# Mutating an antibody against 4a-hydroxytetrahydrobiopterin dehydratase

The target is bacterial 4a-hydroxytetrahydrobiopterin dehydratase: MVMTKEEIEKELSQIKNWYYDGKHIVRDIETKNFKETMIIVNLIAGISEAHFHHPDVEFGYKRIKIKLMTHSENGITEKDIKLAKDLENFMGKILQR

The starting antibody Fv, our first template, has VH and VL each numbered sequentially: VH: QVQLVQSGAEVKKPGSSVKVSCKASGGSLFGHRVSWVRQAPGQGLEWMGWIIQFFGLTNYAQKFQGRVIITADESSNTAYMELNSLKSEDTAVYYCAKAPFPFFFFGVDEDEDNLIIWGQGTMVTVSS VL: DIVLTQTPLSLPVSLGDQASISCRSSQSLLDGQGNNYLHWYLQKPGQSPKLLIYKASNRASGVPDRFSGSGSGTDFTLKISRVEAEDLGVYFCSQDNILYPQTFGAGTKLELK

A model of the two together, with the target as the first chain:
Amino acid sequence: MVMTKEEIEKELSQIKNWYYDGKHIVRDIETKNFKETMIIVNLIAGISEAHFHHPDVEFGYKRIKIKLMTHSENGITEKDIKLAKDLENFMGKILQR
Amino acid sequence: QVQLVQSGAEVKKPGSSVKVSCKASGGSLFGHRVSWVRQAPGQGLEWMGWIIQFFGLTNYAQKFQGRVIITADESSNTAYMELNSLKSEDTAVYYCAKAPFPFFFFGVDEDEDNLIIWGQGTMVTVSS
Amino acid sequence: DIVLTQTPLSLPVSLGDQASISCRSSQSLLDGQGNNYLHWYLQKPGQSPKLLIYKASNRASGVPDRFSGSGSGTDFTLKISRVEAEDLGVYFCSQDNILYPQTFGAGTKLELK
Repeated sequence: MVMTKEEIEKELSQIKNWYYDGKHIVRDIETKNFKETMIIVNLIAGISEAHFHHPDVEFGYKRIKIKLMTHSENGITEKDIKLAKDLENFMGKILQR
Repeated sequence: QVQLVQSGAEVKKPGSSVKVSCKASGGSLFGHRVSWVRQAPGQGLEWMGWIIQFFGLTNYAQKFQGRVIITADESSNTAYMELNSLKSEDTAVYYCAKAPFPFFFFGVDEDEDNLIIWGQGTMVTVSS
Repeated sequence: DIVLTQTPLSLPVSLGDQASISCRSSQSLLDGQGNNYLHWYLQKPGQSPKLLIYKASNRASGVPDRFSGSGSGTDFTLKISRVEAEDLGVYFCSQDNILYPQTFGAGTKLELK
């Protein structure tokens, strides 16, 4: 079910580094070099495919932006929150260098 | 055809450590998930953890957190499992196994028939 | 952790019998693509486990067609249409998804009466 702003903010308080911009839940990442950028992008792809739920991902030289919503529901659902939690868990293991 | 060959059997004293190797031939471990699973005599299978070397990413079963270290070396195409502070209860056959990770950018494309390959096992005996 | 419950734990048979082994998962193993991340293995004495069925219903290469897997979500079945001597051993189900710690059923020993 589509979540309210209050429900979204409550869930995001549990995973830190994610915010709601009114349309997507969003994660901004700074990487130390382009190699790390591409490693993280590949991880995002693999985890998203395991969920069969896919974000919009923007990246450049040393930055990544992950944007999640459930397009078929036109809002944020539990699918978005579950994927964000797993992404943060796995990315955190790599980003702690 | 990928094959996983593990190091030989070991006899260890309580309190020591063991490091078991798992060398792949016929294919690279780099973009794959390598899992470690053990089986005590007469018992079932118990997952210990995995590594995906491409990401430098490990994941350990809660039971072994703090005692197990899983590593890999791309140049030798070998994964390793180290278990510290050995006890008699750690007597088991230790297996490595290769499984795919879903990737878009690697293009890792394996036949469905060979998705999961196991090593031959390494007996580790812990006794005084 | 995802708990896999196998029944029966021991299955005595005569050669030529039909055999059926159940694996029940504490949560659904079905993904959004329709894949069930449930696999079946046979382990013979002194050997490593060998893959029989992957993703609930797909036979691995070299596995005879007398083996079949079925089920979806939480309930899965391995069937052997005519048991042969080479089929004796311990059968395990396992779930394996990168999102969860891998777990195994306790095993089913297929043995002669």

All structures and effects on binding here are computed predictions, not measurements.

## VH P102L + VH F105N

Is this variant's predicted binding stronger or weaker? Weaker. In the template, VH P102 rests against target E49, and VH F105 covers target V41, N42 and A45. Losing that packing may hurt, but the variant cannot be placed reliably, so its contacts are unknown.

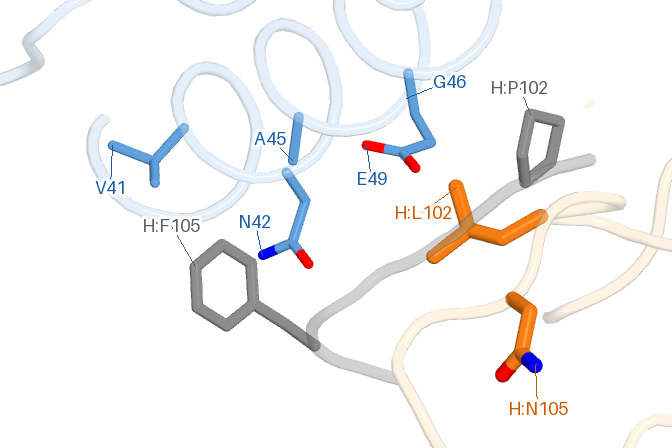
VH P102L + VH F105N near target V41, N42, A45, G46 and E49, with old side chains gray, new ones orange and target residues blue. Here and below, any dashes link polar atoms that lie close in one sampled model; the discussion ignores those that don't recur across predictions.

## VH F101I + VH P102E

Does modelled binding drop? No, it holds steady, and the template stays. VH 101 lets go of target G46 and I47, and VH 102 of target E49. Their neighbours may compensate: VH F103 now reaches target G46 and A50, and VH F104 reaches target L43.

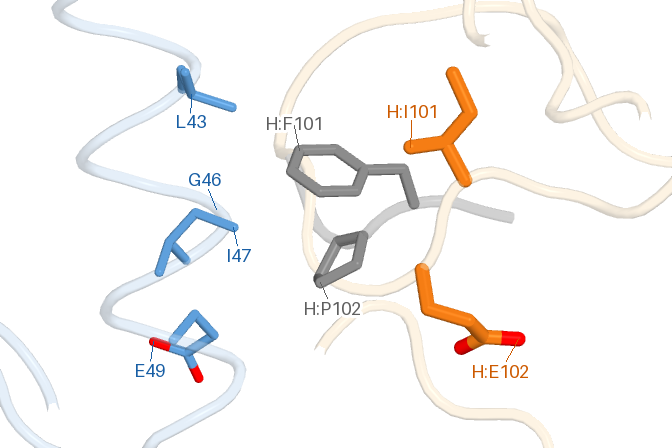
VH F101I + VH P102E near target L43, G46, I47 and E49.

## VH F103M + VL Q33R

Is predicted binding diminished? No, it is enhanced, and this variant becomes the template. VL Q33's hydrogen bond to target E49 becomes a salt bridge with arginine, which still lies against target F52. Elsewhere, VL Y100 gains a hydrogen bond to target D86, and VL L99 meets target F90.

Neither residue at VH 103 makes a lasting contact, so the charge pair is the likelier explanation, though the mutations are not tested separately.

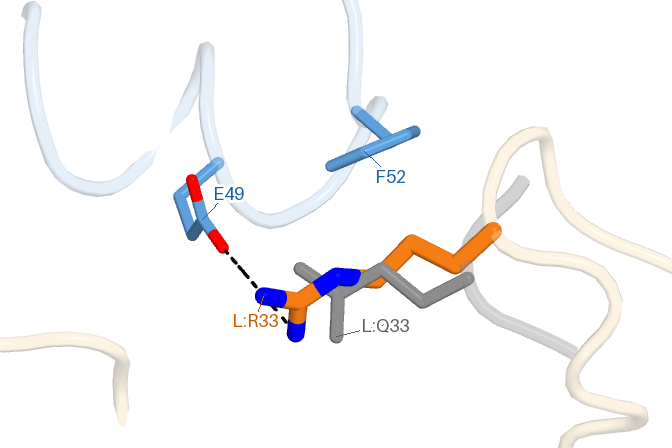
VL Q33R beside target E49 and F52.

## VL G32E + VL L99Q

Is binding expected to get worse or better? Worse, most likely. VL G32 only grazes target F52, whereas glutamate packs there and forms a salt bridge with target K79. VL Q99 hydrogen-bonds to target K82 but leaves the leucine's patch of target I47, A50 and F90. The new polar links may not repay the lost hydrophobic packing.

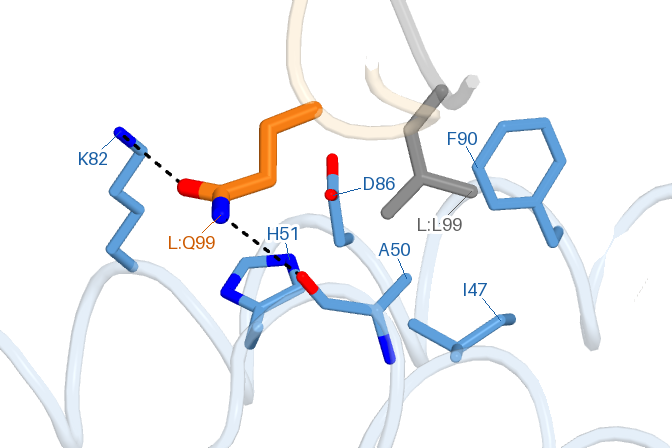
VL L99Q among target I47, A50, H51, K82, D86 and F90.

## VH N59S + VL R33E

Is this variant predicted to outperform the template? No, it falls far short and has no dependable bound structure. In the template, VH N59 hydrogen-bonds to target K93 and VL R33 pairs with target E49. Serine may be too short, and glutamate may be repelled.

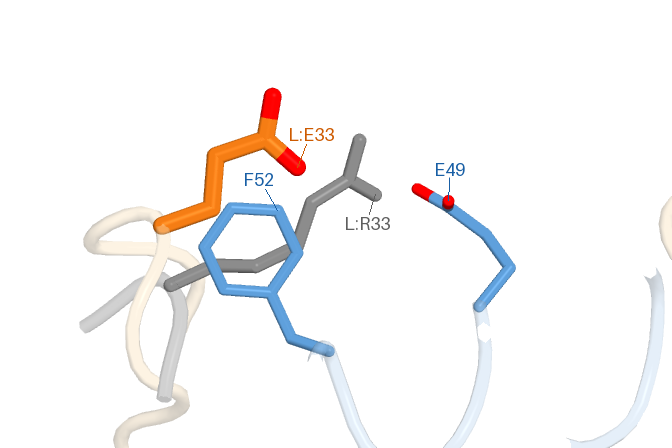
VL R33E beside target E49 and F52.

## VH G56T

Is computed binding stronger or weaker? About equal, so the template stays. Glycine and threonine both just brush target R97. The hydrogen bond from VH N59 to target K93 disappears, suggesting it is dispensable.

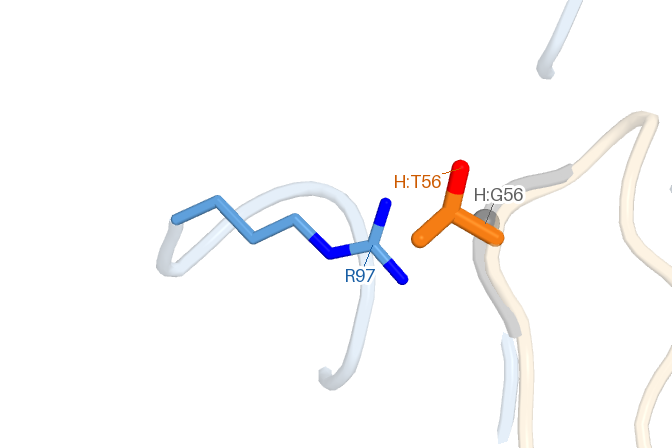
VH G56T near target R97.

## VH F54Y + VH V108S

Does predicted binding drop? No, it climbs, and both mutations carry forward. VH F54 leans on target N42, while tyrosine adds a hydroxyl and hydrogen-bonds to that polar residue. VH 108 has no stable contact before or after, making the new bond a plausible but unproven cause.

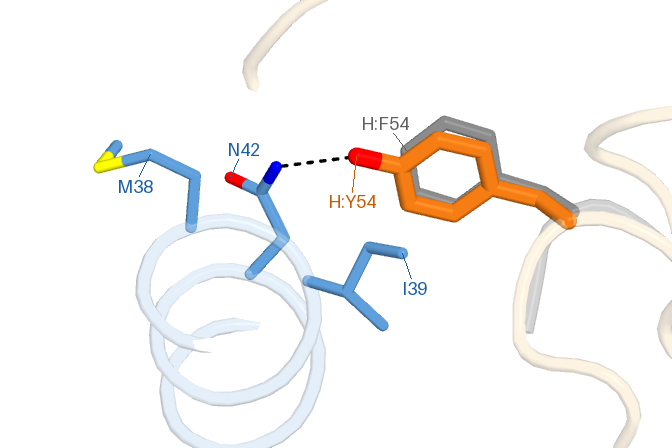
VH F54Y near target M38, I39 and N42.

## VH F104L + VH F105H

Is modelled binding diminished? No, it is enhanced, and both mutations join the template. VH 104 moves from target A45 and E49 to N42, which VH 105 releases. VH M103 now settles onto target A45 and G46, and VH P102 onto G46. Removing the phenyl rings may let the loop fit closer to these small helix residues.

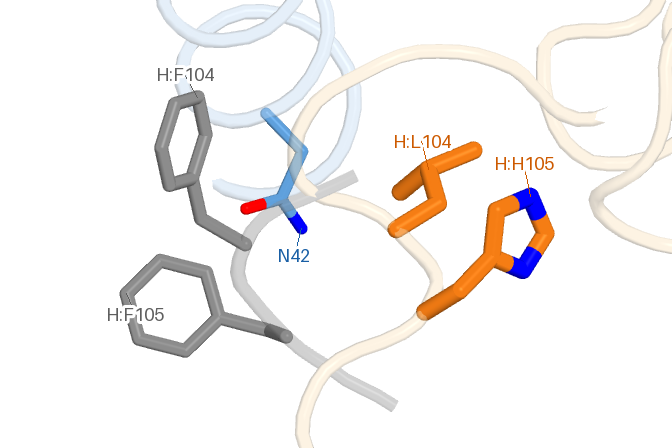
VH F104L + VH F105H near target N42, with the old binder overlaid on the new pose.

## VL R33D

Does predicted binding get worse or better? Much worse. Aspartate still touches target F52 but loses arginine's salt bridge to target E49 and its hydrogen bond to that residue's backbone. This lone mutation shows the position matters, probably because a long, positive side chain complements the glutamate.

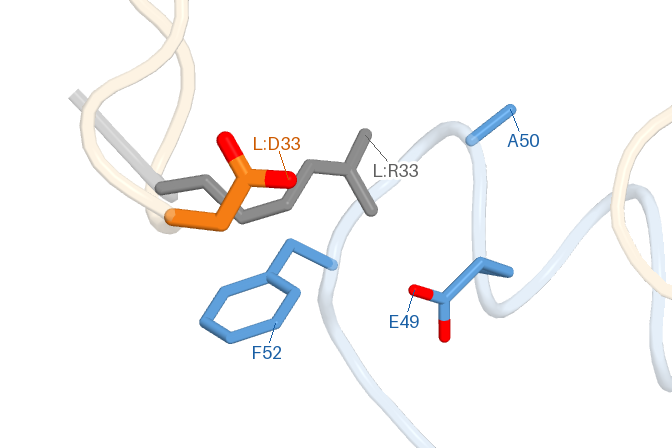
VL R33D beside target E49, A50 and F52.

## VH F55M + VL L99I

Is this variant expected to outperform the template? No, it underperforms badly. VH M55 keeps the phenylalanine's contacts with target I39, N42 and L43. VL I99 keeps target A50 but trades I47 and F90 for H51. Isoleucine branches closer to the backbone than leucine and may fit poorly, though the lost aromatic ring could also matter.

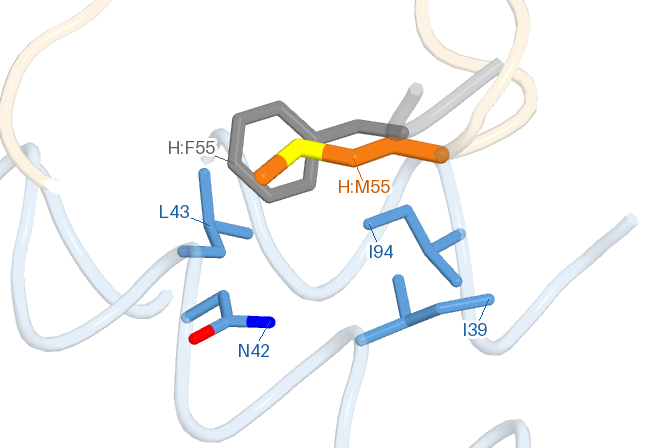
VH F55M among target I39, N42, L43 and I94.

## VH G31Y

Is predicted binding stronger or weaker? Stronger, and the tyrosine enters the template. Neither residue at this CDR-H1 position touches the target consistently, so contacts do not explain the gain.

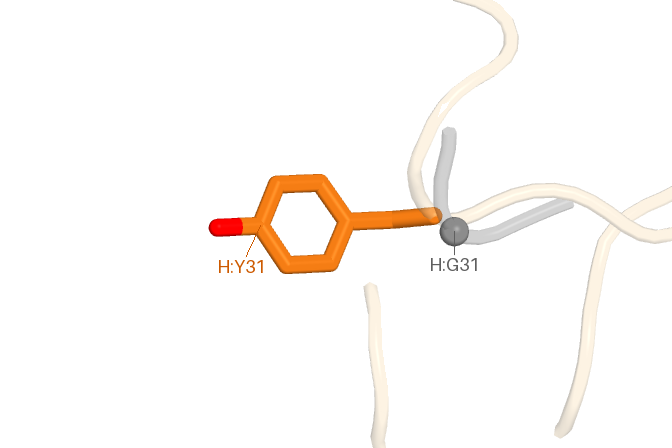
VH G31Y, with no target residue close enough to draw.

## VL R33Y

Does computed binding drop? Yes, sharply. Tyrosine packs against target E49 and F52 and even hydrogen-bonds to E49, but arginine's salt bridge and backbone bond are gone. A neutral donor appears to be a poor substitute.

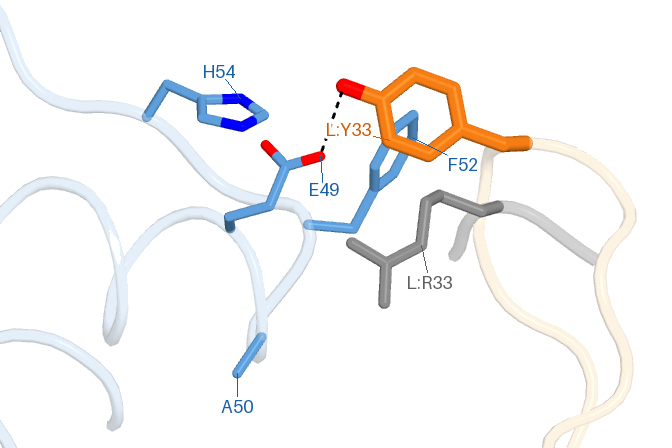
VL R33Y near target E49, A50, F52 and H54.

## VH M103R

Is predicted binding diminished? Yes, greatly. Methionine lies across target A45, G46 and E49, while arginine finds no lasting contact. Despite the nearby glutamate, this spot seems to favor nonpolar packing, perhaps because burying a charge is costly.

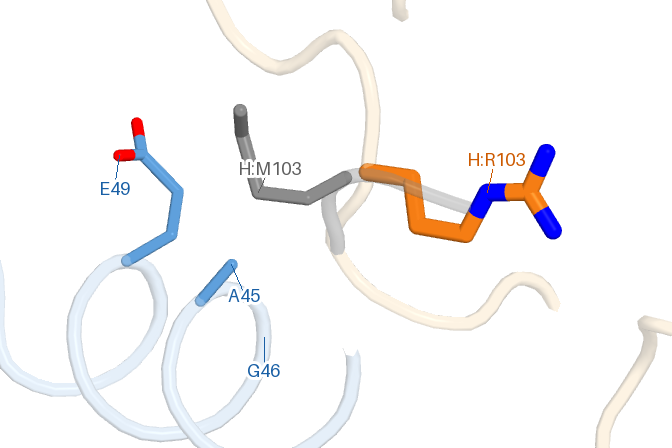
VH M103R near target A45, G46 and E49.

## VH P102K + VL Y100R

Does modelled binding get worse or better? Worse, most likely. VL R100 replaces tyrosine's hydrogen bond and packing at target D86 with a salt bridge. VH K102 loses proline's hold on target G46 and E49, and VH F101 and VH M103 also shed contacts. Proline's rigidity may help seat this loop, although either mutation could be responsible.

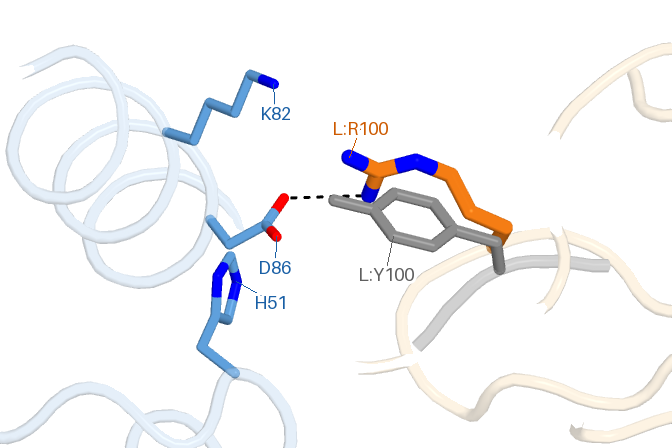
VL Y100R near target H51, K82 and D86.

## VH W50L + VL L99Q

Is this variant predicted to beat the template? No, it does far worse. In the template, VH W50 and VL L99 both press on target F90, and the leucine also covers target I47 and A50. Shrinking one and making the other polar plausibly disrupts this hydrophobic cluster, but the variant's placement is too uncertain to tell.

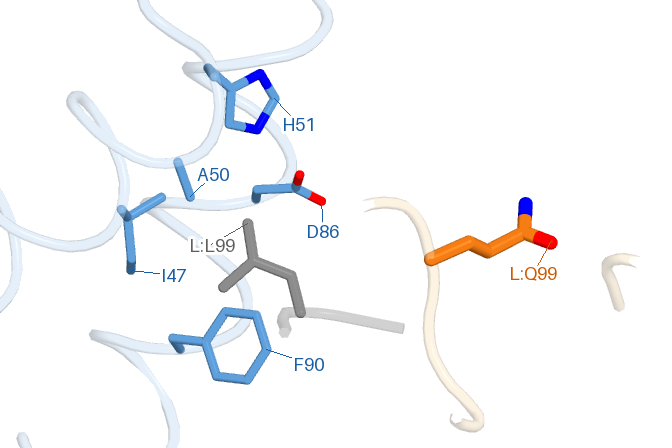
VL L99Q near target I47, A50, H51, D86 and F90, with the variant overlaid on the template's pose.

## VH Y54F + VH M103F

Is expected binding stronger or weaker? Weaker. Restoring phenylalanine at VH 54 removes the hydrogen bond to target N42 and the contact with target I39. At VH 103, the ring keeps target A45 and E49 but misses G46, which flexible methionine reaches. Either loss could contribute.

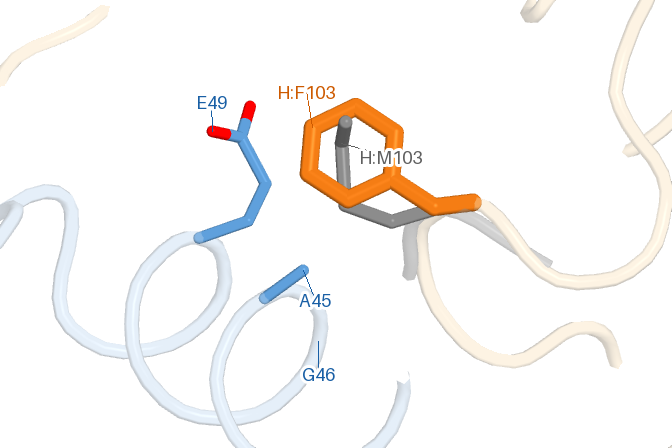
VH M103F near target A45, G46 and E49.

## VH F55W

Does predicted binding drop? Yes, steeply. Phenylalanine sits on target N42 and L43, while tryptophan shifts to L43, G46 and I47. VH F101 and VH P102 both lose target G46, suggesting that the larger ring crowds CDR-H3 out of place.

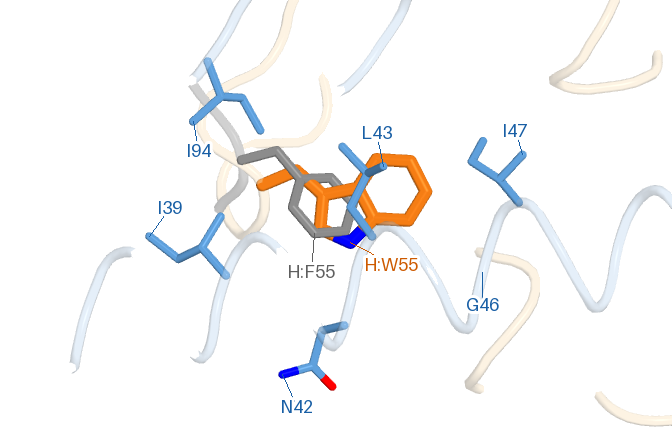
VH F55W among target I39, N42, L43, G46, I47 and I94.

## VH L104S + VL R33M

Is computed binding diminished? Yes, severely. VH L104 only skims target N42, so serine has little direct contact to lose. VL M33 rests on target E49 and F52 without arginine's polar bonds. Packing by VH P102 and VL L99 also suffers. The missing charge fits the other VL R33 replacements, though the serine may share the blame.

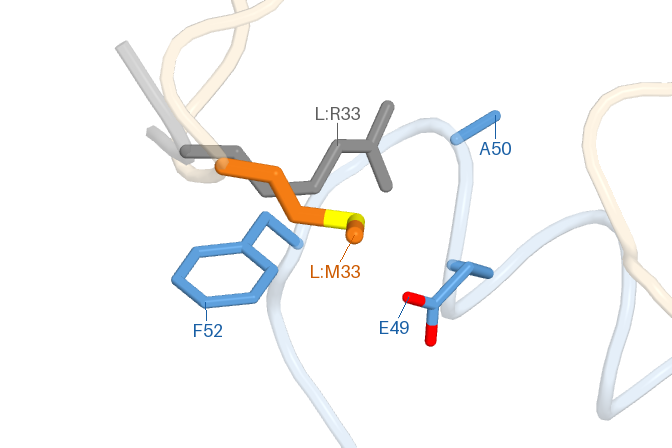
VL R33M beside target E49, A50 and F52.

## The final design

The best design carries VH G31Y + F54Y + F103M + F104L + F105H + V108S and VL Q33R. It is predicted to bind far better than the start, with a confidently modelled interface.

Its sequence is: VH: QVQLVQSGAEVKKPGSSVKVSCKASGGSLFYHRVSWVRQAPGQGLEWMGWIIQYFGLTNYAQKFQGRVIITADESSNTAYMELNSLKSEDTAVYYCAKAPFPMLHFGSDEDEDNLIIWGQGTMVTVSS VL: DIVLTQTPLSLPVSLGDQASISCRSSQSLLDGRGNNYLHWYLQKPGQSPKLLIYKASNRASGVPDRFSGSGSGTDFTLKISRVEAEDLGVYFCSQDNILYPQTFGAGTKLELK

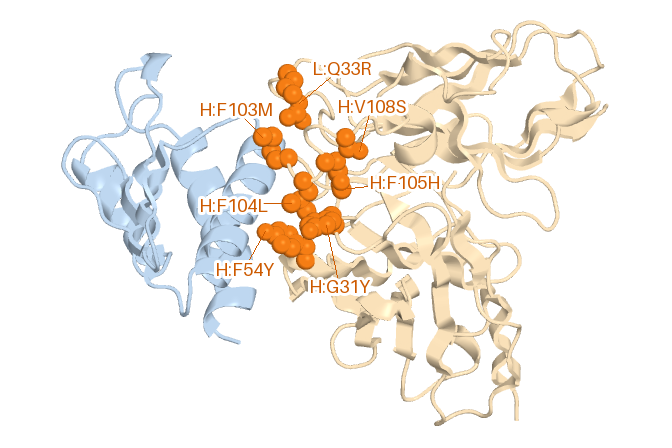
The final complex, with the target pale blue, the binder pale orange and side chains that differ from the start as orange spheres.

## What this target wants

The predictions favor arginine at VL 33, bonding to target E49 and lying against F52. Every variant that replaces it, whether with an acidic or a neutral residue, fares far worse.

They also favor closely fitted nonpolar packing on the target's helices: VH F55 on target N42 and L43, VH F101, P102 and M103 around target G46, VL L99 on target I47, A50 and F90, and VH W50 on that same F90. Tyrosines at VH 54 and VL 100 add hydrogen bonds to target N42 and D86, though neither is tested alone.

The predictions argue against arginine at VH 103, tryptophan at VH 55 and, from paired mutations only, glutamine or isoleucine at VL 99. Variants that gain a salt bridge while giving up nonpolar packing are predicted to bind less well.